# Nanobody substitutions against a SWIB domain

The binder covers a largely helical face of a SWIB domain-containing protein from Verrucomicrobiota, where exposed tryptophan, methionine and phenylalanine side chains lie among charged and polar ones. Every structure and outcome here comes from computation, with no binding measured.

Target sequence: MGEESSQTKTKRQPSAAFSKPVQPDEKLAAIIGHEPLPRTEITRKLWEYIRSHNLQDPAQKTFIKADDKLKEVFDGRDRVNMFEMTKLVFNHVSK

Starting nanobody (VHH): DVQLVESGGGLVQPGGSLRLSCAASESIANAYFMAWYRQGPGEQRELVAVIFRGGTTGYADSVKGRFTISRDNAKNMVYLLMSNLRPEDTAVYYCNRDGDGPWGQGTQVTVSS

Predicted structure:
């Protein structure tokens, strides 16, 4: 059974099959909540968290400085570049 | 709603070049960053290049020295100049603002001999 989308526009949602929610584990959920979410929504919430907690390195903006919660998601690393971050984060979801 | 429309993809031989364009429906001047992501067949979407408001750029290791991101705030355009393309660069490329949605349909780049 397909997912019905509550869009504000008349256009159909372009790809519901590729937007299937994934379940954050406890470590990731401490940052973005426990609700299963599409990967694109997880990315949005992650960046919201990073910006609101001032976690970008001002001297090297491509690097993220982990707080205690994010360090759990980064497998104990204090600092990762944003190009690695997606891989690390998505190790903390399940289908 | 900011709409981002990607174009400029195509079929190209290894070693070739393409220039991708991203047209934004609203001003991009205040974005924290503009970025290009890509998603290959059966792969997760990955960040490829980023340009921050102040002009600083960054690239995935797999594309450093071959790809160049740029922006034109007056035209609300973001570009990705891709050179020395490899089969591994085959993907749908998506433009993005601030890691936020919604995502467009992207533009297909196929590198094949």
């Amino acid at each position: 059974m397909g997912e019905e989308s509550s869009q504000t526009k008349t256009k159909r949602q372009p790809s519901a099959a590729f937007s299937k929610p994934v379940q954050p584990d406890e470590k990731l959920a401490a940052i973005i909540g426990h609700e299963p979410l599409p990967r694109t929504e997880i990315t949005r919430k992650l960046w919201e968290y990073i910006r609101s907690h001032n976690l970008q390195d001002p001297a090297q903006k491509t690097f993220i400085k982990a707080d205690d919660k994010l360090k759990e998601v980064f497998d104990g690393r204090d600092r990762v570049n944003m190009f690695e971050m997606t891989k690390l984060v998505f190790n903390h979801v399940s289908k | 709603d900011v709409q981002l429309v990607e174009s400029g993809g195509g079929l190209v031989q290894p070693g070739g070049s393409l220039r991708l364009s991203c047209a934004a429906s609203e001003s991009i001047a205040n974005a924290y960053f503009m970025a290009w992501y890509r998603q290959g067949p059966g792969e997760q979407r990955e960040l490829v290049a980023v340009i921050f408001r102040g002009g600083t750029t960054g690239y995935a290791d797999s594309v450093k020295g071959r790809f160049t991101i740029s922006r034109d705030n007056a035209k609300n355009m973001v570009y990705l100049l891709m050179s020395n393309l490899r089969p591994e660069d085959t993907a749908v490329y998506y433009c993005n603002r601030d890691g936020d949605g919604p995502w467009g349909q992207g533009t297909q780049v196929t590198v094949s001999s």

Numbering runs sequentially along each chain, without an antibody scheme. Substitutions are always in the binder, and each step is compared with the baseline, the best design so far.

In the starting model, the binder's CDR1 places Y32 against target R51 and F33 against target W47 and M82. In CDR2, V50 meets target M82 and F83, while F52 meets target K61, T62 and M82. Framework L47 and A60 also lie against target F83. In CDR3, D98 makes a backbone hydrogen bond with target R51, and D100 rests on target R44.

## Step 1: V50I/F52Y/D98N/D100L

Q: What does V50I/F52Y/D98N/D100L do to the starting design?

A: It is predicted to be very damaging, and the start remains the baseline. The variant cannot be placed reliably, so its contacts are unknown. Isoleucine adds bulk beside target M82 and F83, tyrosine adds a hydroxyl, and CDR3 loses negative charge near the target's arginines. Any of these could contribute.

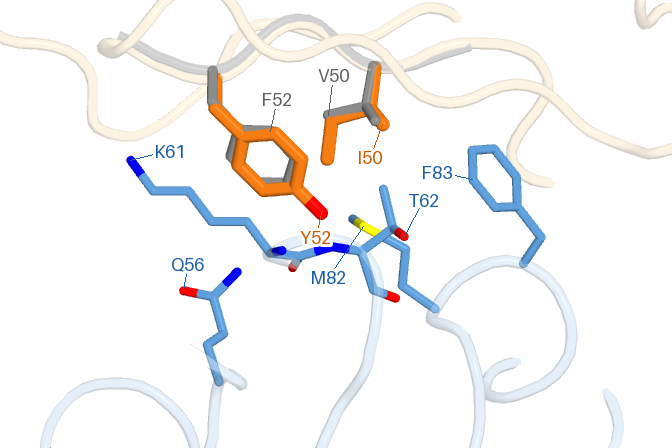
F52Y and V50I overlaid on the earlier pose near target K61, T62, M82 and F83, with old side chains gray, new ones orange and target residues blue. The close-ups each come from a single predicted structure, whose polar contacts are dashed; a bond that most other predictions lack is treated as absent in the text.

## Step 2: F33L/G54D/Y59H

Q: How does F33L/G54D/Y59H compare?

A: The modelled interface improves, and this becomes the baseline. In CDR2, G54 had no stable partner, whereas D54 forms a salt bridge with target K61. Binder L33 keeps target W47 but gives up M82, and H59 only grazes target F83, as tyrosine did. Binder Y32 gains packing against target W47 and Q56, plus a hydrogen bond to Q56. The charge pair is a plausible source of the gain, though it is not tested alone.

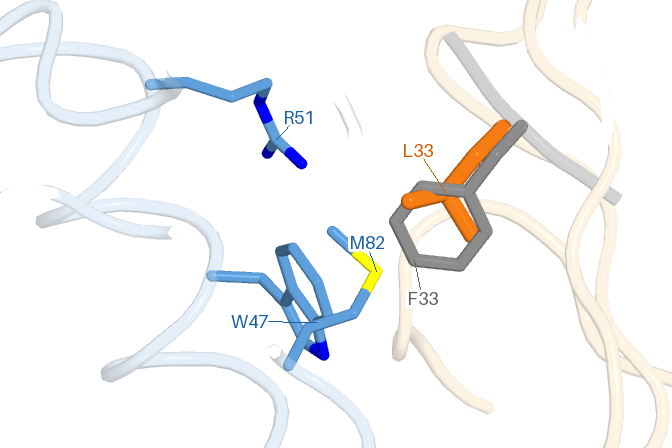
F33L with target W47, R51 and M82.

## Step 3: V50I/G58A/G99D/D100P

Q: What follows from V50I/G58A/G99D/D100P?

A: The variant scores far below the baseline and is dropped. No dependable pose emerges. Binder G58 had lightly brushed target T62 and F83, and G99 the helix carrying target W47. Replacing both glycines and adding a proline could restrict the loops' shapes, while D100's carboxylate disappears from beside target R44.

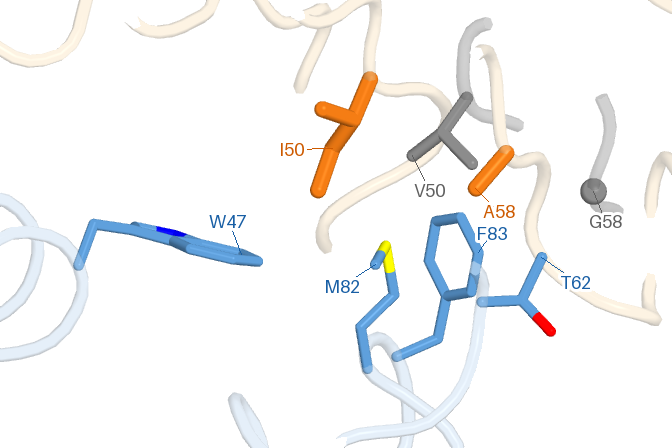
V50I and G58A with target W47, T62, M82 and F83.

## Step 4: Y32F/D54N/T57I/D98G

Q: How does the design respond to Y32F/D54N/T57I/D98G?

A: The modelled interface deteriorates sharply, so the baseline stays. Phenylalanine lacks the hydroxyl with which Y32 could hydrogen-bond to target Q56, and asparagine lacks the charge that paired D54 with target K61. Binder T57 and D98 had only faint contacts. With the new placement uncertain, lost polar pairing is just a possible explanation.

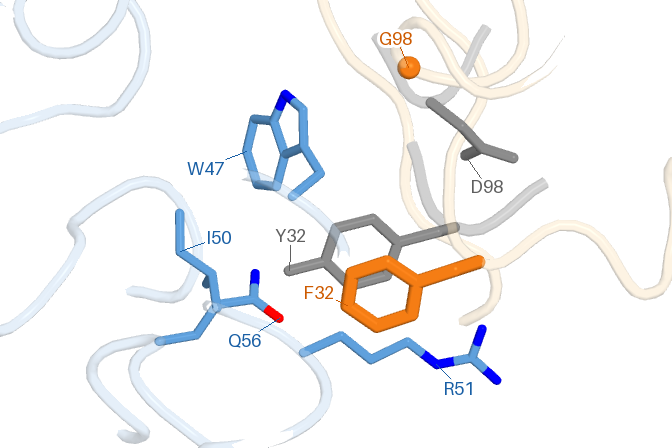
Y32F and D98G with target W47, I50, R51 and Q56.

## Step 5: Y32R/L33A/G58Y

Q: Where does Y32R/L33A/G58Y leave the design?

A: It scores far below the baseline and is set aside, without a trustworthy pose. Arginine brings positive charge to where Y32 lay against target R51, and alanine offers target W47 much less surface than leucine. Both may matter, as may the new ring in CDR2.

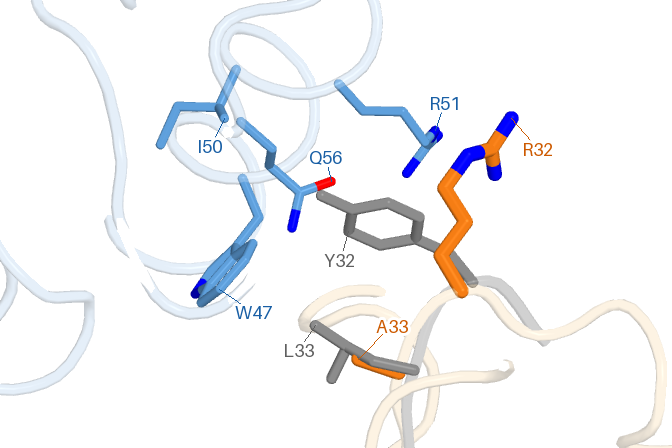
Y32R and L33A with target W47, I50, R51 and Q56.

## Step 6: Y32V/F52T/D54N/G99L

Q: What is the effect of Y32V/F52T/D54N/G99L?

A: The combination is predicted to be highly damaging and is not kept. Short, branched side chains replace the rings that covered target W47, R51 and Q56 on one side and K61, T62 and M82 on the other. Binder position 54 also loses its charge. No convincing complex is available to separate these effects.

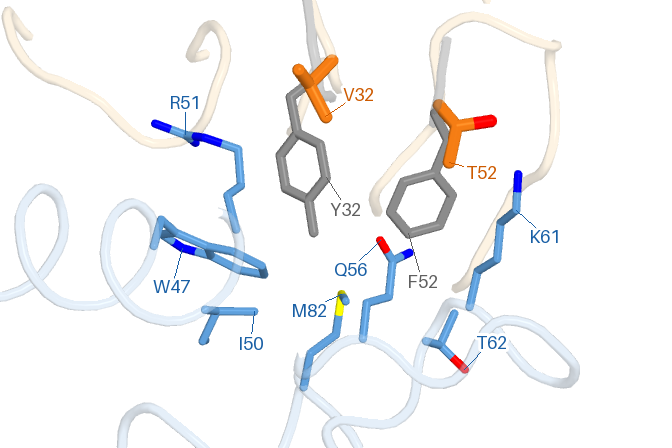
Y32V and F52T overlaid on the earlier pose near target W47, R51, K61 and M82.

## Step 7: L33M/F52D/G99Y

Q: How does L33M/F52D/G99Y fare?

A: The modelled interface deteriorates greatly, and the baseline holds. Aspartate might seem a match for target K61, but F52 also lay against target T62 and M82, and a small carboxylate is a poor replacement for a broad nonpolar ring. This is an inference, since the pose is unresolved and two other residues change.

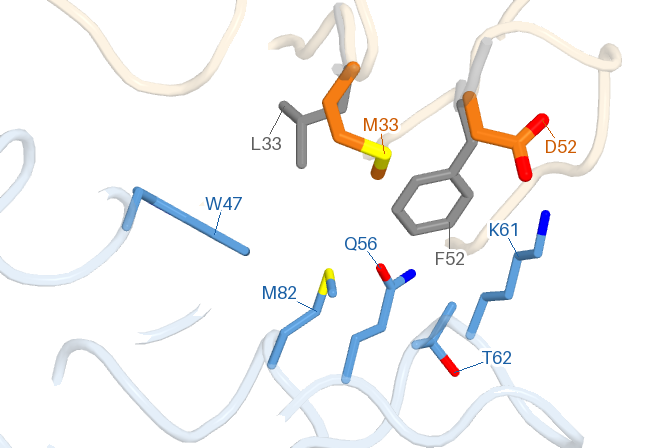
F52D and L33M overlaid on the earlier pose near target W47, K61, T62 and M82.

## Step 8: L33M/F52V/D54T

Q: What happens with L33M/F52V/D54T?

A: This scores far below the baseline and is discarded, with no reliable placement. Methionine and valine keep binder positions 33 and 52 hydrophobic, but valine has less reach than phenylalanine, and threonine cannot form a salt bridge. Target K61 may therefore lose both its packing partner and its countercharge.

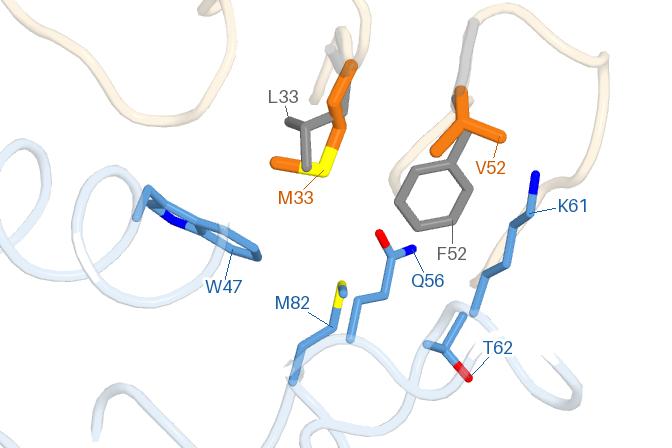
F52V and L33M overlaid on the earlier pose near target W47, K61, T62 and M82.

## Step 9: T56D/G58Y/H59M/G99W

Q: What does T56D/G58Y/H59M/G99W bring?

A: It is predicted to be strongly damaging, leaving the baseline unchanged. Binder T56 had rested against target K61, while the other positions made only glancing contact. Large rings in place of two glycines might not fit the existing arrangement, but no credible pose confirms this.

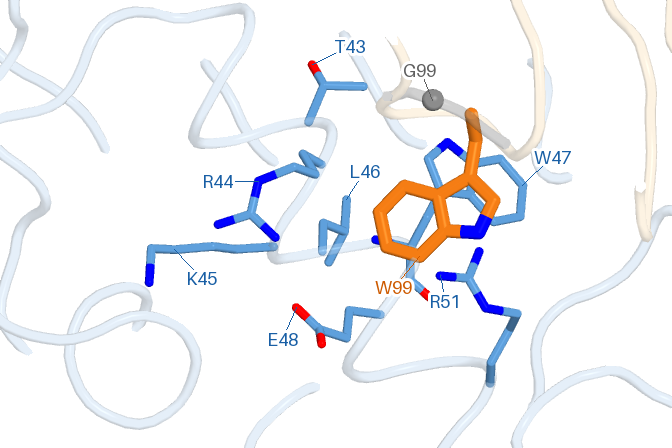
G99W overlaid on the earlier pose near target T43, R44, W47 and R51.

## Step 10: Y32E/G58L/H59Y/G99Y

Q: How does Y32E/G58L/H59Y/G99Y measure up?

A: It is predicted to be tolerated, scoring about level with the baseline, which is retained. The binder sits differently, however. Its position 32 leaves target W47, R51 and Q56 for T43 and R44. Binder L58 now lies against target K61 and M82, Y99 reaches target F90, and Y59 skims target T62. Large side chains at 58 and 99 can thus be accommodated, though here in another pose.

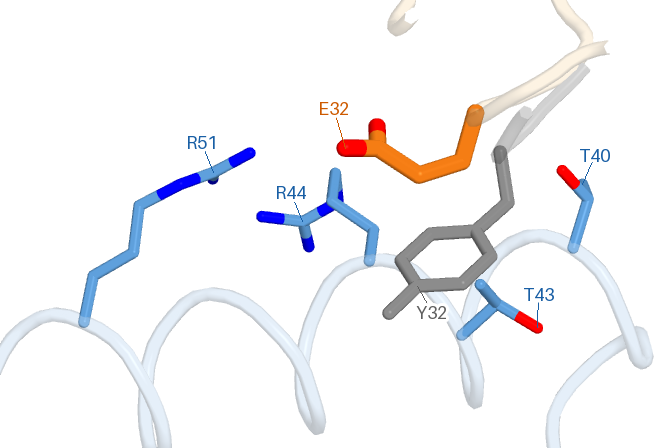
Y32E with target T40, T43, R44 and R51, the old binder overlaid on the new pose.

## Step 11: L33F/R53S/G99A/G101H

Q: What comes of L33F/R53S/G99A/G101H?

A: The set is predicted to be advantageous and becomes the baseline. Restored F33 spans target W47 and M82, where leucine reached only W47. Binder A99 sets a methyl group against target W47, which glycine merely brushed. Binder H101, replacing a glycine with no lasting contact, hydrogen-bonds to target E41 and lies against R44. Neither residue at binder position 53 engages the target steadily.

Binder Y32 loses its contacts with target W47 and Q56, so these appear dispensable. Added nonpolar packing and a longer reach along the helix may outweigh that loss, but no single substitution can take the credit.

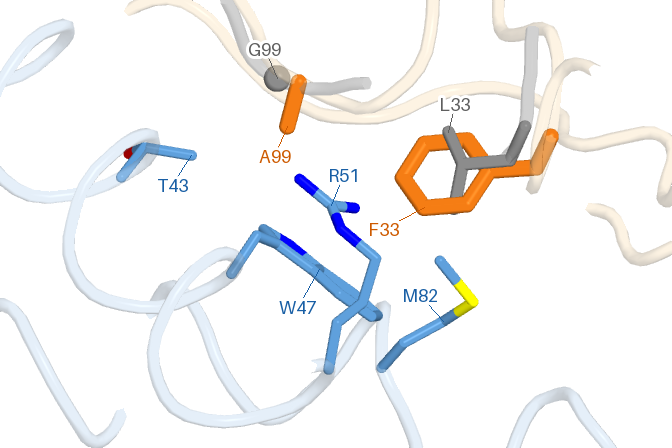
G99A and L33F with target T43, W47, R51 and M82.

## Step 12: F52L/S53T/D54Y/G58V

Q: What does F52L/S53T/D54Y/G58V do in CDR2?

A: The modelled interface deteriorates severely, and the step 11 baseline stays. Leucine replaces the flat ring against target K61 and T62, tyrosine removes the charge paired with K61, and valine adds bulk near target F83. The pose is too uncertain to show which matters most.

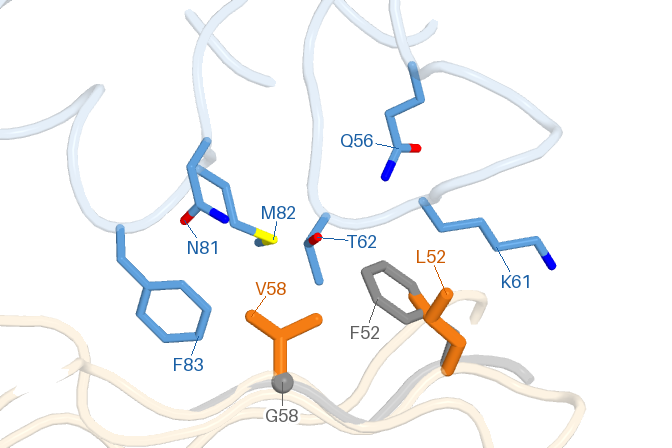
F52L and G58V overlaid on the earlier pose near target K61, T62, M82 and F83.

## Step 13: F52G/T56A/D98E

Q: How does the binder handle F52G/T56A/D98E?

A: It scores far below the baseline, and nothing is carried forward. Glycine removes the entire side chain that covered target K61 and T62, while alanine trims a marginal contact with K61. Glutamate preserves the charge near target R51. Losing the ring is a reasonable suspect, though no clear pose is found.

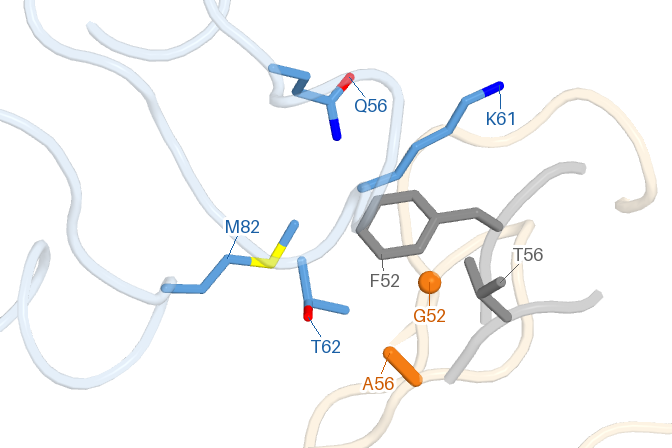
F52G and T56A with target Q56, K61, T62 and M82.

## Step 14: D54A/H59Y/D98E

Q: What is the result of D54A/H59Y/D98E?

A: The variant scores below the baseline and is not adopted. Binder A54 has no stable contact, so the salt bridge to target K61 is gone. The longer E98 forms a salt bridge with target R51, replacing a backbone hydrogen bond. Binder Y59 still only grazes target F83, and Y32 regains its contacts with target Q56. The gains apparently fail to offset the losses, consistent with a useful role for D54.

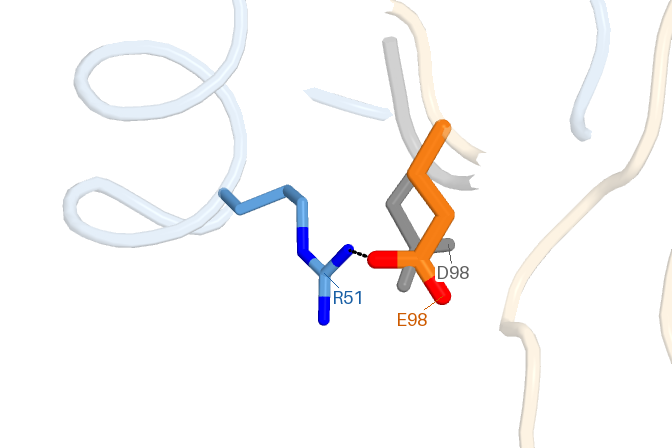
D98E with target R51.

## Step 15: F33I/V50I/G58A

Q: How does F33I/V50I/G58A turn out?

A: These substitutions are predicted to be very damaging together and are dropped. They are all nonpolar, yet no reliable pose remains. Isoleucine may not span target W47 and M82 as F33 did, and the other two add bulk near target F83. Shape may matter as much as hydrophobicity here.

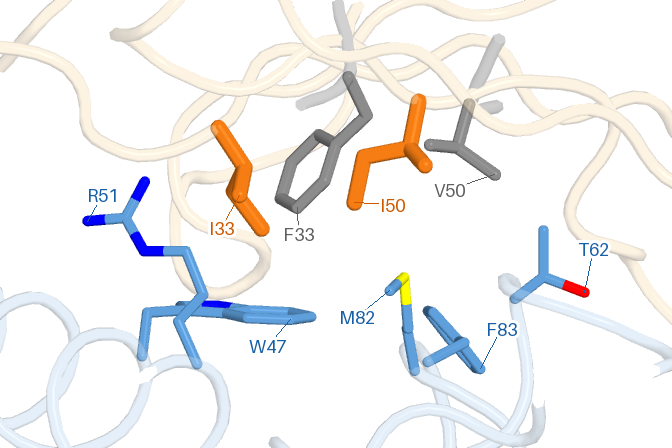
V50I and F33I with target W47, R51, M82 and F83.

## Step 16: F33V/V50F/A99W/H101K

Q: What does F33V/V50F/A99W/H101K change?

A: The modelled interface deteriorates markedly, so the baseline stands. The pose shifts, and binder V33 loses steady contact with the target. Binder F50 adds target T62 to M82 and F83, W99 adds target M82 to W47, and K101 forms a salt bridge with target E41 but no longer rests on R44. Meanwhile, binder L47 loses target M82, and D98 loses its backbone hydrogen bond with target R51. The larger rings may make their new contacts by displacing the binder from a better fit.

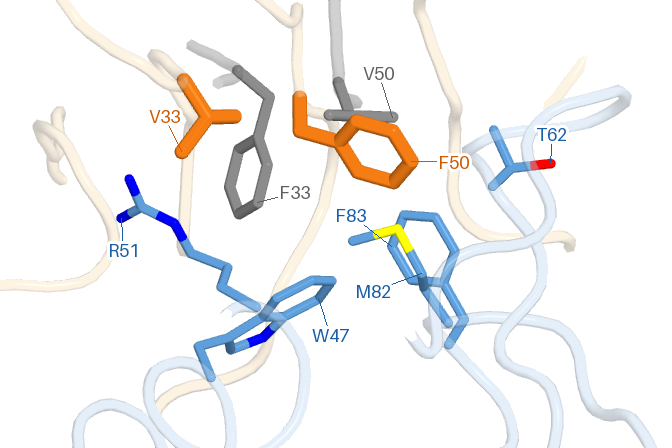
V50F and F33V with target W47, T62, M82 and F83.

## Step 17: F33A/F52I/D98G/A99Y

Q: Where does F33A/F52I/D98G/A99Y stand?

A: It scores far below the baseline and is left behind. The binder loses the rings facing target W47, M82, K61 and T62, and glycine may loosen the backbone near target R51. Tyrosine at binder position 99, beside target W47, does not rescue the set, and the placement stays undefined.

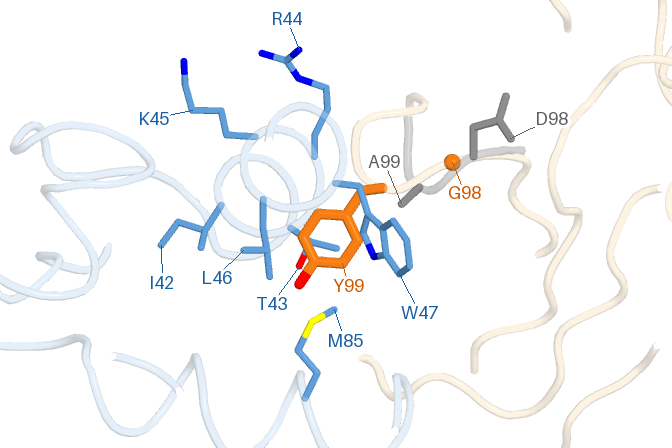
A99Y and D98G overlaid on the earlier pose near target T43, R44, W47 and M85.

## Step 18: Y32N/F33H/F52Y/G58D

Q: What is predicted for Y32N/F33H/F52Y/G58D?

A: The modelled interface deteriorates heavily, and the baseline is kept. Every substitution adds polarity: asparagine by target R51, histidine by W47 and M82, tyrosine by K61 and T62, and aspartate by F83. Burying polar groups without partners is costly, a possible explanation that the uncertain pose cannot confirm.

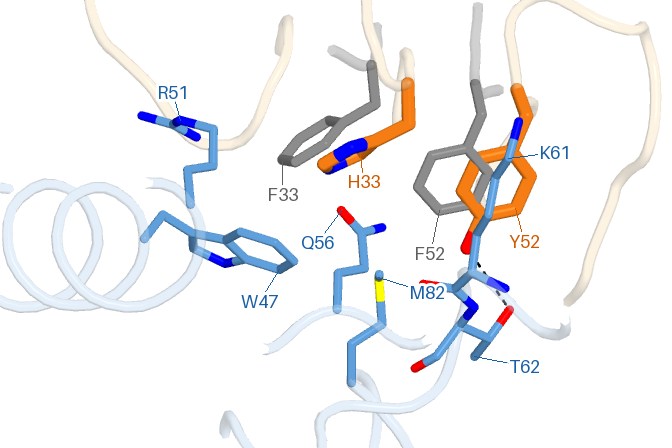
F52Y and F33H with target W47, K61, T62 and M82.

## The final design

The best design comes from step 11 and carries R53S/G54D/Y59H/G99A/G101H relative to the start. It scores far above the starting nanobody, although its predicted interface is only moderately confident.

Final sequence: DVQLVESGGGLVQPGGSLRLSCAASESIANAYFMAWYRQGPGEQRELVAVIFSDGTTGHADSVKGRFTISRDNAKNMVYLLMSNLRPEDTAVYYCNRDADHPWGQGTQVTVSS

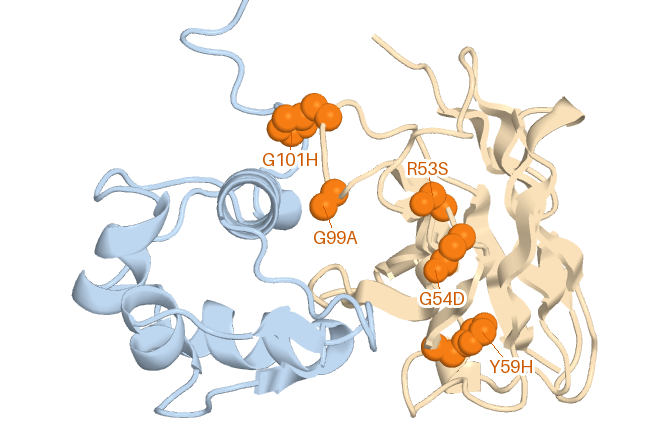
The final complex, with the target pale blue, the binder pale orange and side chains that differ from the start as orange spheres.

## What this target wants from a binder

The predictions favor nonpolar cover over target W47, M82 and F83. Binder F33 spans W47 and M82, with leucine workable in one improved design. A compact A99 meets W47, while binder L47, V50 and A60 cover F83, the first two also reaching M82. Binder F52 supplies a ring against target K61 and T62. Every variant replacing F52 or V50 scores far lower, though always with other substitutions present.

Around that core, the models favor an acidic binder residue at 54 for target K61 and a histidine at 101 for target E41 and R44. Binder Y32 and D98 hold target R51, D100 lies against target R44, and framework Q44 hydrogen-bonds to target R39.

The predictions argue against tiny or polar replacements for F33, losing F52 or the charge at 54, and enlarging V50. Bulky residues at binder positions 58 and 99 never accompany an improvement, and new contacts that come with a changed pose need not make a better design.